# Editing a nanobody against an HPr domain-containing protein

The target is an HPr domain-containing protein from Tissierellia.

Target sequence: MLREKVTVNFEIGLDARAAAMLLRNSIKFDSDIFLIKDKNKYNAKSILNILSMEAKNNDTIELEINGPDEKEAMIKLKEFFKKNQKELYTI

Starting nanobody, numbered sequentially along its chain: ELQLVESGGGLVQAGGSLTVSCAASGRPLSTYLVGWSRQAPGKERELVAGIVWSGRTIYADSVKGRFTISRDNAKNTLYLQMNSLKPEDTAMYYCAADDPGSRHRPPPGGAKYWGQGTQVTVSG

This is the structural model for those sequences.
């Protein structure tokens, strides 16, 4: 199990488009992926959970990843959260 | 076990209105995260609207200002009011529900519970 903090860099926050992209990245991995914000745990493989987190620009969240490919998943999701909104939507 | 059944789909002319309903049984819908998704021919299923824990509603950009999601907990029913319908809104509409923070592995589309869908067809 890996736990690391990331900062949200999306200027308009984790909107429906960004949430769908996060979901597509999360479902590629066999590991369980949770996002932790304000003591609440959100399943990163559930679009309704991701949106319910209501993540905003400059929020700090914690990635909790546990499973056979947890190292690869952590690398990929840290890359996702390092982007700003423009970079996320350009590719 | 939670069961979801959509109804209210049909054929409607562009500019028209339609309300689809999702009747839940087995468990109170109030204990779930809920939303509507749609799937047009040849496209991936996409979230259209959702209700988050705070009660705040969320909409896809393509439907903002035209669609309204609501929930009646006494009737255990989720609604989607669709106004100013466009041919591009033609799709199978699915009710979706999920456990908050559970360790589930959702099926395709990113939610644990789905109904069978109701077809909405908008003709120009």
């Amino acid at each position: 199990m890996l736990r690391e903090k990331v900062t949200v860099n999306f200027e308009i926050g984790l909107d429906a488009r960004a949430a769908a992209m996060l979901l597509r990245n999360s479902i590629k991995f066999d590991s369980d992926i949770f996002l932790i914000k304000d003591k609440n745990k959100y399943n990163a493989k559930s679009i309704l959970n991701i949106l319910s987190m209501e993540a905003k620009n400059n929020d700090t969240i914690e990635l909790e990843i546990n499973g056979p490919d947890e190292k690869e998943a952590m690398i990929k999701l840290k890359e996702f959260f390092k982007k700003n909104q423009k970079e996320l939507y350009t590719i | 076990e939670l069961q979801l059944v959509e109804s209210g789909g049909g054929l409607v002319q562009a500019g028209g209105s339609l309300t689809v309903s999702c009747a839940a049984s087995g468990r109170p819908l109030s204990t779930y995260l809920v939303g509507w998704s749609r799937q047009a021919p040849g496209k991936e299923r996409e979230l259209v609207a959702g209700i988050v824990w705070s009660g705040r509603t969320i909409y896809a950009d393509s439907v903002k200002g035209r669609f309204t999601i609501s929930r009646d907990n006494a009737k255990n029913t989720l609604y989607l009011q669709m106004n100013s319908l466009k041919p591009e809104d033609t799709a199978m509409y699915y009710c979706a529900a999920d456990d908050p923070g559970s360790r589930h592995r959702p099926p395709p589309g990113g939610a644990k519970y789905w109904g069978q869908g109701t077809q909405v067809t908008v003709s120009g």

All structures and effects on binding described here come from computational prediction, not from laboratory measurement.

## 1. Ser102 to Asn

Does editing the binder's Ser102 to Asn leave predicted binding unchanged?

Yes, essentially unchanged. This CDR3 residue hydrogen-bonds to target Asn43 through its backbone both before and after, which may explain why the side chain makes little difference. The starting design is kept.

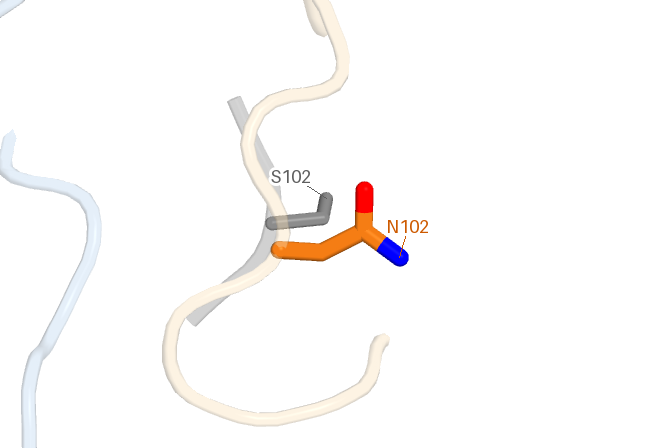
Ser102 to Asn, with the old side chain gray and the new one orange; target residues, otherwise blue, are too distant to appear. These views use one predicted model apiece and draw its polar contacts as dashes; a bond that most other predictions lack is treated as absent in the text.

## 2. Gly101 to Thr

Is the Gly101 to Thr variant predicted to bind more strongly than the best design so far?

No, the two are about equivalent. Gly101, in CDR3, makes a backbone hydrogen bond to target Asn49, whereas Thr has no consistent contact, so that bond seems dispensable. The edit is dropped.

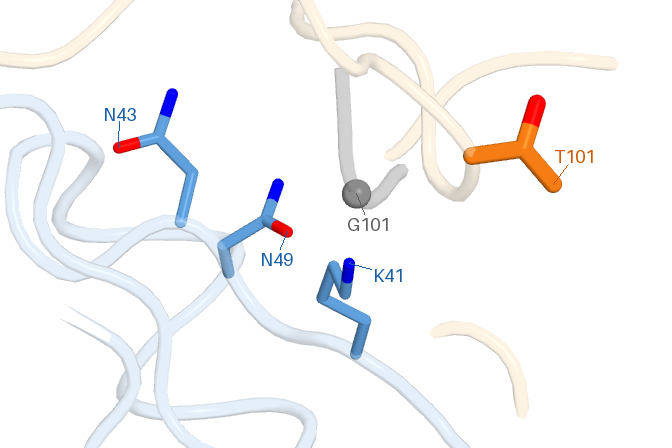
Gly101 to Thr, with target Lys41, Asn43 and Asn49.

## 3. Val34 to Tyr, Val52 to His, Arg56 to Val, Asp98 to His

With these four binder edits, is binding increased, decreased or unchanged?

Greatly decreased, by prediction, and none is kept. Beforehand, Val34 grazes target Leu48, Val52 rests against target Leu51 and Ser52, Arg56 forms a salt bridge with target Glu54, and Asp98 hydrogen-bonds to target Ser46. The variant cannot be placed reliably on the target, and no single edit can be blamed.

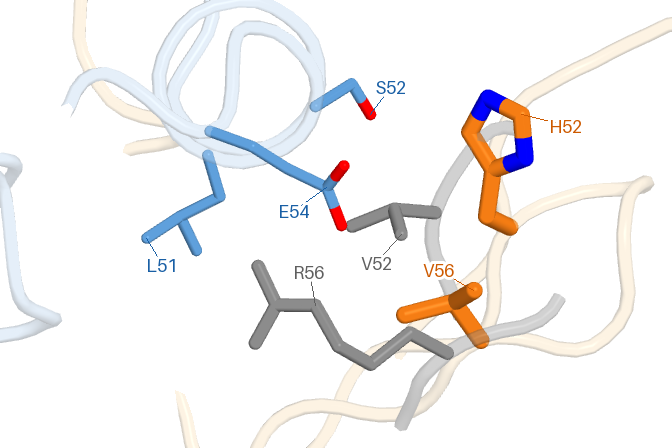
Val52 to His and Arg56 to Val, overlaid on the earlier pose, with target Leu51, Ser52 and Glu54.

## 4. Ile58 to Tyr

True or false: with Ile58 to Tyr, the nanobody binds less well than the best design so far.

False; it is predicted to bind better, and Tyr58 is carried forward. This CDR2 position keeps its contact with target Leu51 and now reaches target Asp15, while binder Val52 gains contact with target Glu54. The broader packing may outweigh the lost salt bridges, from binder Glu44 to target Arg24 and binder Arg56 to target Glu54.

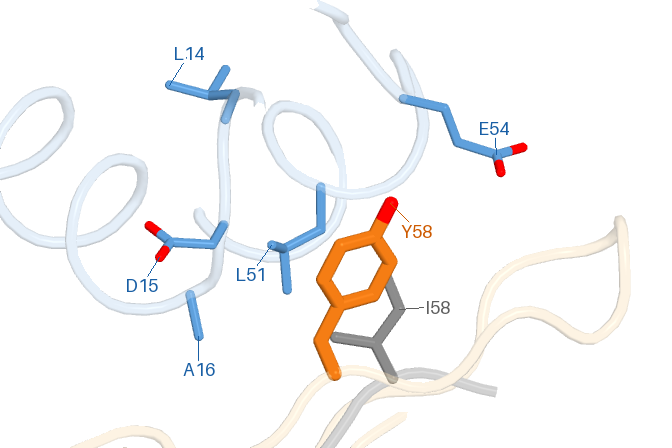
Ile58 to Tyr, with target Leu14, Asp15, Ala16, Leu51 and Glu54.

## 5. Val34 to Ala, Asp98 to Thr, Asp99 to Gly, Gly110 to Asp

Suppose you are considering ordering this variant. Should you expect better or worse binding?

Far worse; predicted binding collapses, and the edits are discarded. In the best design so far, binder Asp98, Asp99 and Gly110 hydrogen-bond to target Ser46, Asn49 and Ile47, respectively. The variant has no dependable bound arrangement, perhaps because so much of this CDR3 network changes together.

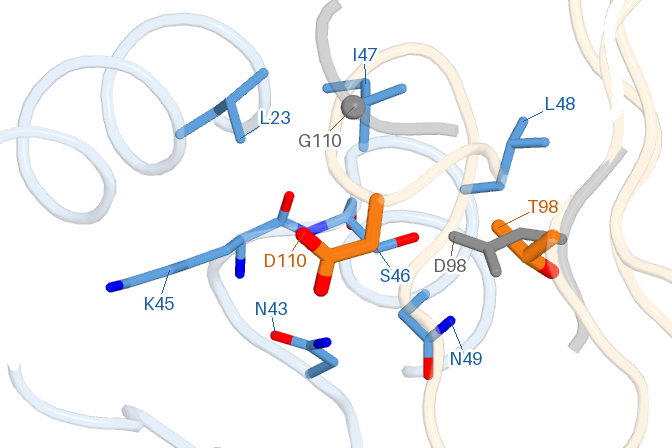
Gly110 to Asp and Asp98 to Thr, overlaid on the earlier pose, with target residues including Ser46, Ile47 and Leu48.

## 6. Gly101 to His

Does the binder edit Gly101 to His leave binding as it is?

No, predicted binding rises, and His101 is carried forward. It preserves the backbone bond to target Asn49, lies against target Asn40 and Tyr42, and hydrogen-bonds to the backbone of target Lys41. The polar ring apparently reaches a surface that Gly and Thr miss. Elsewhere, binder Asp61 gains a salt bridge with target Arg17, while binder Arg105 loses one with target Asp32.

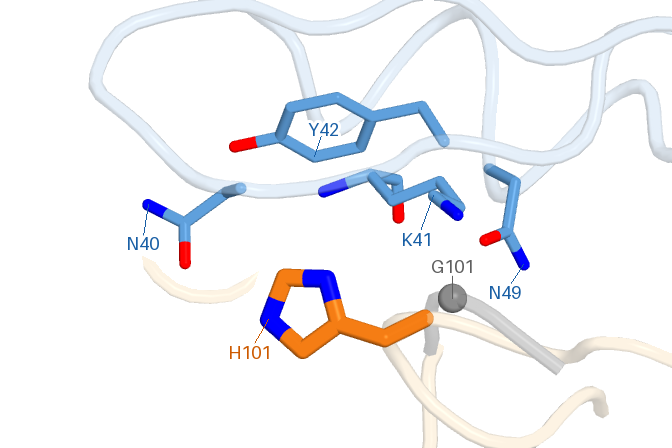
Gly101 to His, with target Asn40, Lys41, Tyr42 and Asn49.

## 7. Gly35 to Leu, Val52 to Leu, Ser54 to Asn, Arg56 to Gly

Is this variant a stronger binder than the best design so far?

No, it is predicted to be much weaker and is set aside. Binder Gly35 sits at the edge of target Leu48, so Leu could crowd it. The other edits alter CDR2 where it meets target Leu51, Ser52 and Glu54. Without a trustworthy model of the complex, the cause remains uncertain.

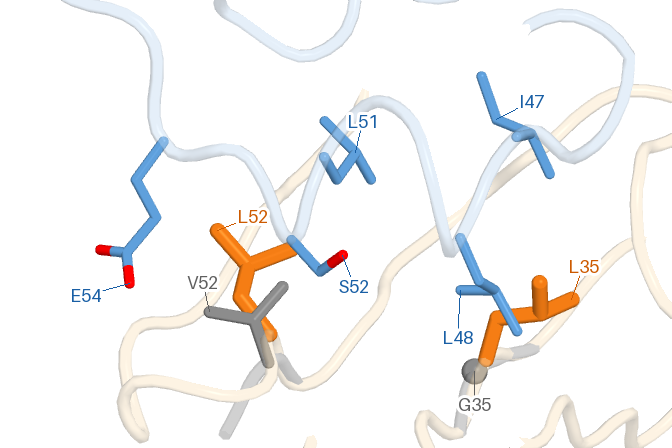
Val52 to Leu and Gly35 to Leu, overlaid on the earlier pose, with target residues including Leu48, Leu51 and Ser52.

## 8. Val52 to Ile, Trp53 to Ser, Arg56 to Lys, His101 to Asn

How would you classify binding after these binder edits: increased, decreased or unchanged?

Increased, in the prediction, and all four are carried forward. Ile52 meets target Leu51, Ser52 and Glu54, just as Val does. Position 53 still has no lasting contact, and position 56 still only brushes target Glu54. Asn101 gives up the packing and hydrogen bonds of His, while binder Ser102 gains a hydrogen bond to target Asn43. These contacts do not readily explain the gain.

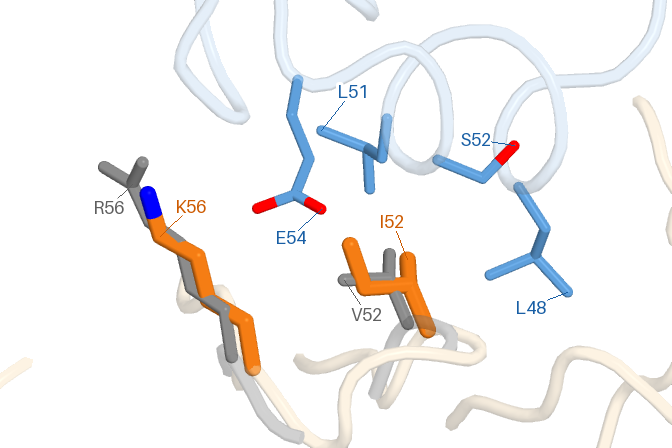
Val52 to Ile and Arg56 to Lys, with target Leu48, Leu51, Ser52 and Glu54.

## 9. Asp98 to Thr

True or false: Asp98 to Thr weakens the nanobody's binding.

True; predicted binding falls steeply, so Asp98 stays. Thr still touches target Leu48 but loses the hydrogen bond to target Ser46, and binder Ser102 and Arg105 lose hydrogen bonds too. A carboxylate is a good acceptor for a serine hydroxyl, and this pairing probably helps anchor CDR3.

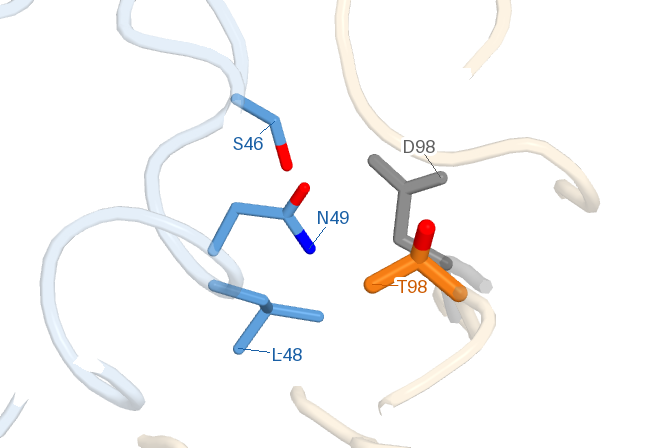
Asp98 to Thr, with target Ser46, Leu48 and Asn49.

## 10. Ile52 to Pro

If you order the Ile52 to Pro variant, should you expect it to bind better or worse?

Much worse, according to the prediction, so Ile52 stays. Pro holds on to target Leu51 and Ser52 but no longer lies against target Glu54. Its ring also restricts the backbone and removes an amide hydrogen, which may distort CDR2.

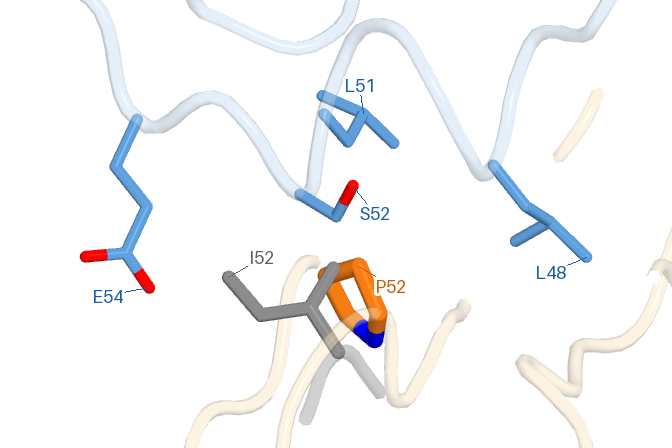
Ile52 to Pro, with target Leu48, Leu51, Ser52 and Glu54.

## 11. Gly109 to Leu

Is binding unaffected by editing the binder's Gly109 to Leu?

No, modelled binding goes down, and Gly109 stays. Gly skims target Ile47, whereas Leu finds no stable partner, and binder Ser102 and Arg105 lose hydrogen bonds. Glycine may permit a CDR3 shape that Leu disfavors.

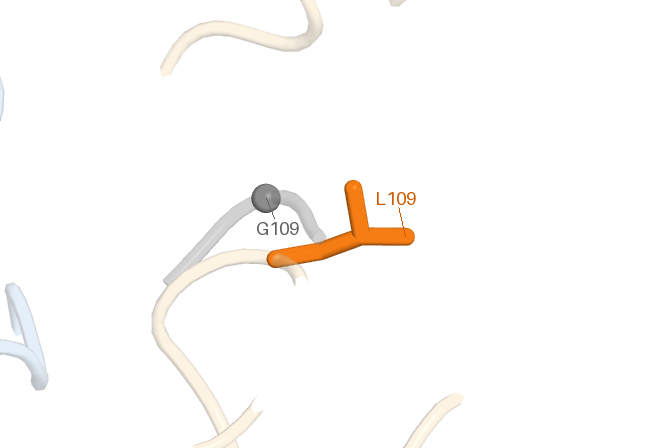
Gly109 to Leu, with no target residue near enough to show.

## 12. Ala111 to Leu

Does Ala111 to Leu give a stronger binder than the best design so far?

No, a weaker one is predicted, so Ala111 stays. Ala has no persistent contact, while Leu presses against target Ser46, Ile47 and Leu48. However, binder Asp98 loses its packing against target Leu48, and binder Ser102 its bond to target Asn43. The added bulk seems to displace more useful contacts.

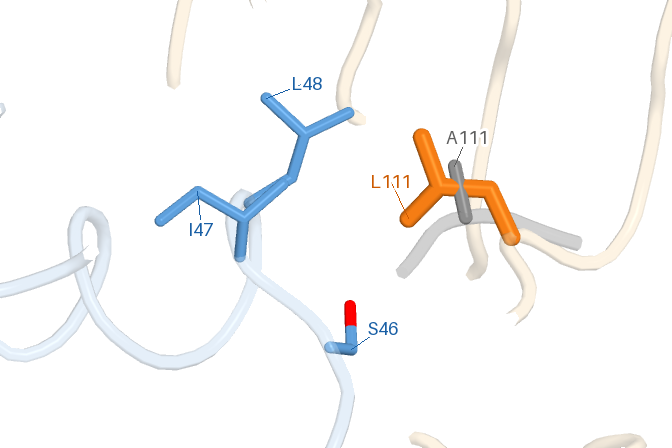
Ala111 to Leu, with target Ser46, Ile47 and Leu48.

## 13. Ile52 to Val

Does returning the binder's Ile52 to Val leave binding increased, decreased or unchanged?

Decreased, as computed, so Ile52 remains. Both residues contact target Leu51, Ser52 and Glu54, but the extra carbon of Ile may fill the space more snugly. This reversal isolates one edit from variant 8 and suggests that Ile52 contributes to that gain.

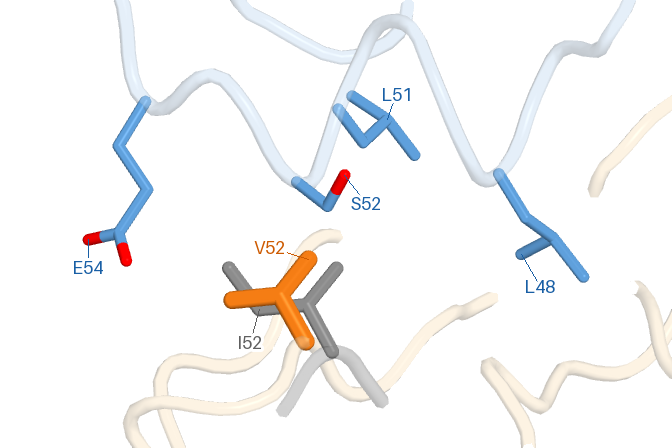
Ile52 to Val, with target Leu48, Leu51, Ser52 and Glu54.

## 14. Lys56 to Ser

True or false: with Lys56 to Ser, the nanobody falls short of the best design so far.

True; it is predicted to bind far less well, and Lys56 stays. Ser gains a hydrogen bond to target Glu54, which Lys hardly reaches, so the direct contacts do not explain the loss. A positive charge near that glutamate might help even at a distance.

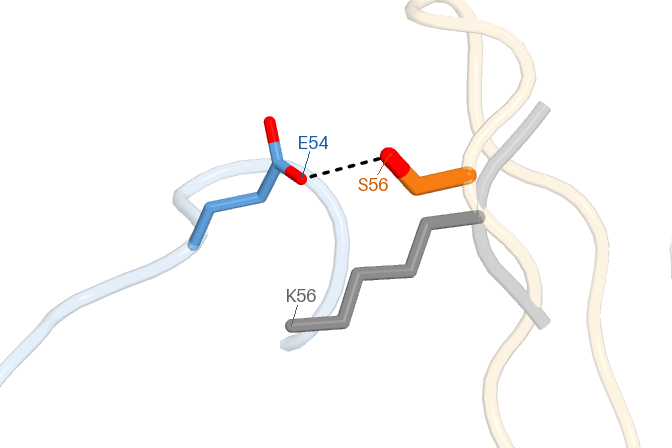
Lys56 to Ser, with target Glu54.

## 15. Gly110 to Thr

You are weighing an order for the Gly110 to Thr variant. Does it bind better or worse?

Worse; predicted binding drops, and Gly110 stays. Gly forms a backbone-to-backbone hydrogen bond with target Ile47. Thr loses it and only grazes target Lys45 and Ser46, plausibly because its branched side chain keeps the backbones apart.

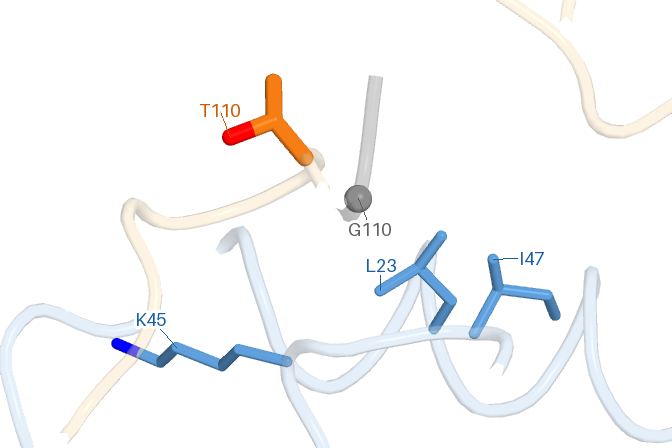
Gly110 to Thr, with target Leu23, Lys45 and Ile47.

## 16. Tyr58 to Trp

Does binding stay the same after the binder edit Tyr58 to Trp?

No, computed binding falls sharply, so Tyr58 stays. Trp keeps contact with target Leu51 and adds target Ala16, while binder Arg105 trades a bond to the backbone of target Ile27 for one to target Asp30. The larger ring may shift the binder, but the contacts do not account for so large a loss.

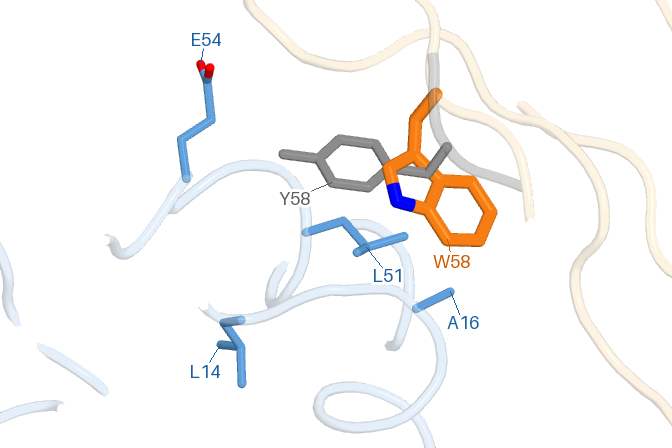
Tyr58 to Trp, with target Leu14, Ala16, Leu51 and Glu54.

## 17. Val34 to Ile, Lys56 to Arg, Pro100 to Glu, Arg105 to Lys

Does this variant bind more strongly than the best design so far?

No, it is predicted to be far weaker and is not kept. Binder positions 34 and 100 remain marginal contacts, and Arg56 forms a salt bridge with target Glu54. Lys105 lacks the hydrogen bonds that arginine's broad guanidinium group can offer the backbone of target Ile27 and Phe29. That is a plausible cause, but the edit is not tested alone.

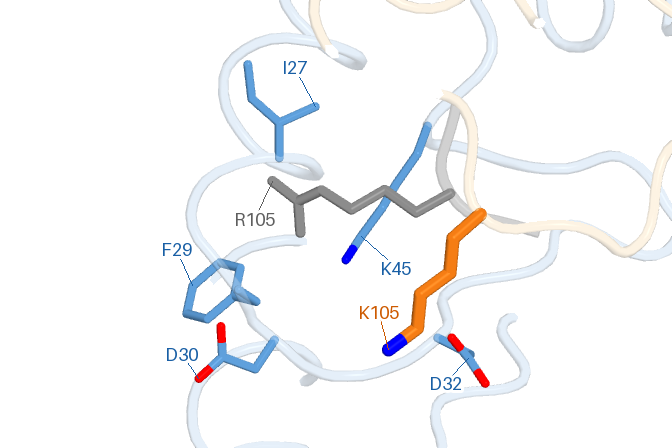
Arg105 to Lys, with target Ile27, Phe29, Asp30, Asp32 and Lys45.

## 18. Arg103 to Trp

Is binding increased, decreased or unchanged by the binder edit Arg103 to Trp?

Greatly decreased, in the model, so Arg103 stays. Arg lightly touches target Phe34 and Asn43, whereas Trp settles against target Phe34 and Lys41. Binder Ser102 and Arg105 lose their hydrogen bonds, suggesting that fitting the ring pulls its neighbors out of place.

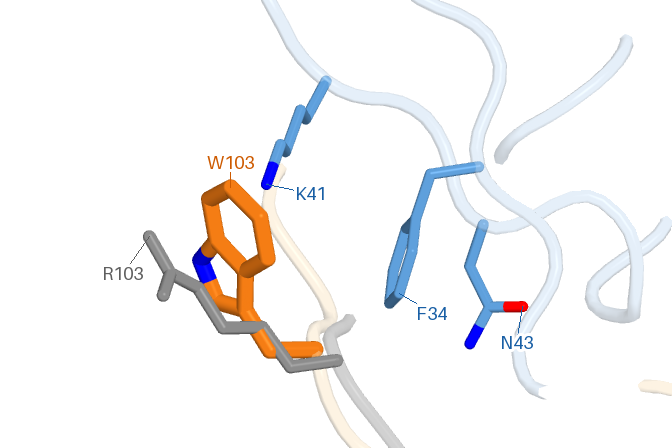
Arg103 to Trp, with target Phe34, Lys41 and Asn43.

## What this target wants from a binder

The best design overall is variant 8, with a confidently modelled interface and far better predicted binding than the start. It carries Val52 to Ile, Trp53 to Ser, Arg56 to Lys, Ile58 to Tyr and Gly101 to Asn.

Final sequence: ELQLVESGGGLVQAGGSLTVSCAASGRPLSTYLVGWSRQAPGKERELVAGIISSGKTYYADSVKGRFTISRDNAKNTLYLQMNSLKPEDTAMYYCAADDPNSRHRPPPGGAKYWGQGTQVTVSG

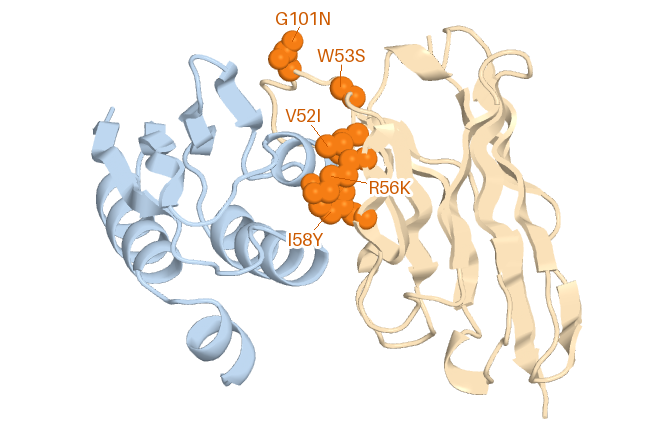
The final complex, with the target pale blue, the binder pale orange and side chains that differ from the start as orange spheres.

The predictions favor well-fitted hydrophobic cover for target Ile47, Leu48 and Leu51, supplied by binder Leu47, Leu33, Ile52 and Tyr58. Shape matters: Ile does better than Val or Pro at 52, and Tyr better than Ile or Trp at 58. Near target Glu54, binder Ser54 supplies a hydrogen bond, and Lys is preferred to Ser at binder position 56.

In CDR3, they favor preserving the polar network: binder Asp98 to target Ser46, binder Asp99 to target Asn49, binder Ser102 and His104 to target Asn43, and binder Arg105 and Gly110 to the target's backbone.

They disfavor replacing binder Asp98, Gly109 or Gly110 with the residues tried, and putting bulky hydrophobic side chains at binder positions 103 or 111. A new local contact often comes with weaker predicted binding when the surrounding hydrogen bonds are lost.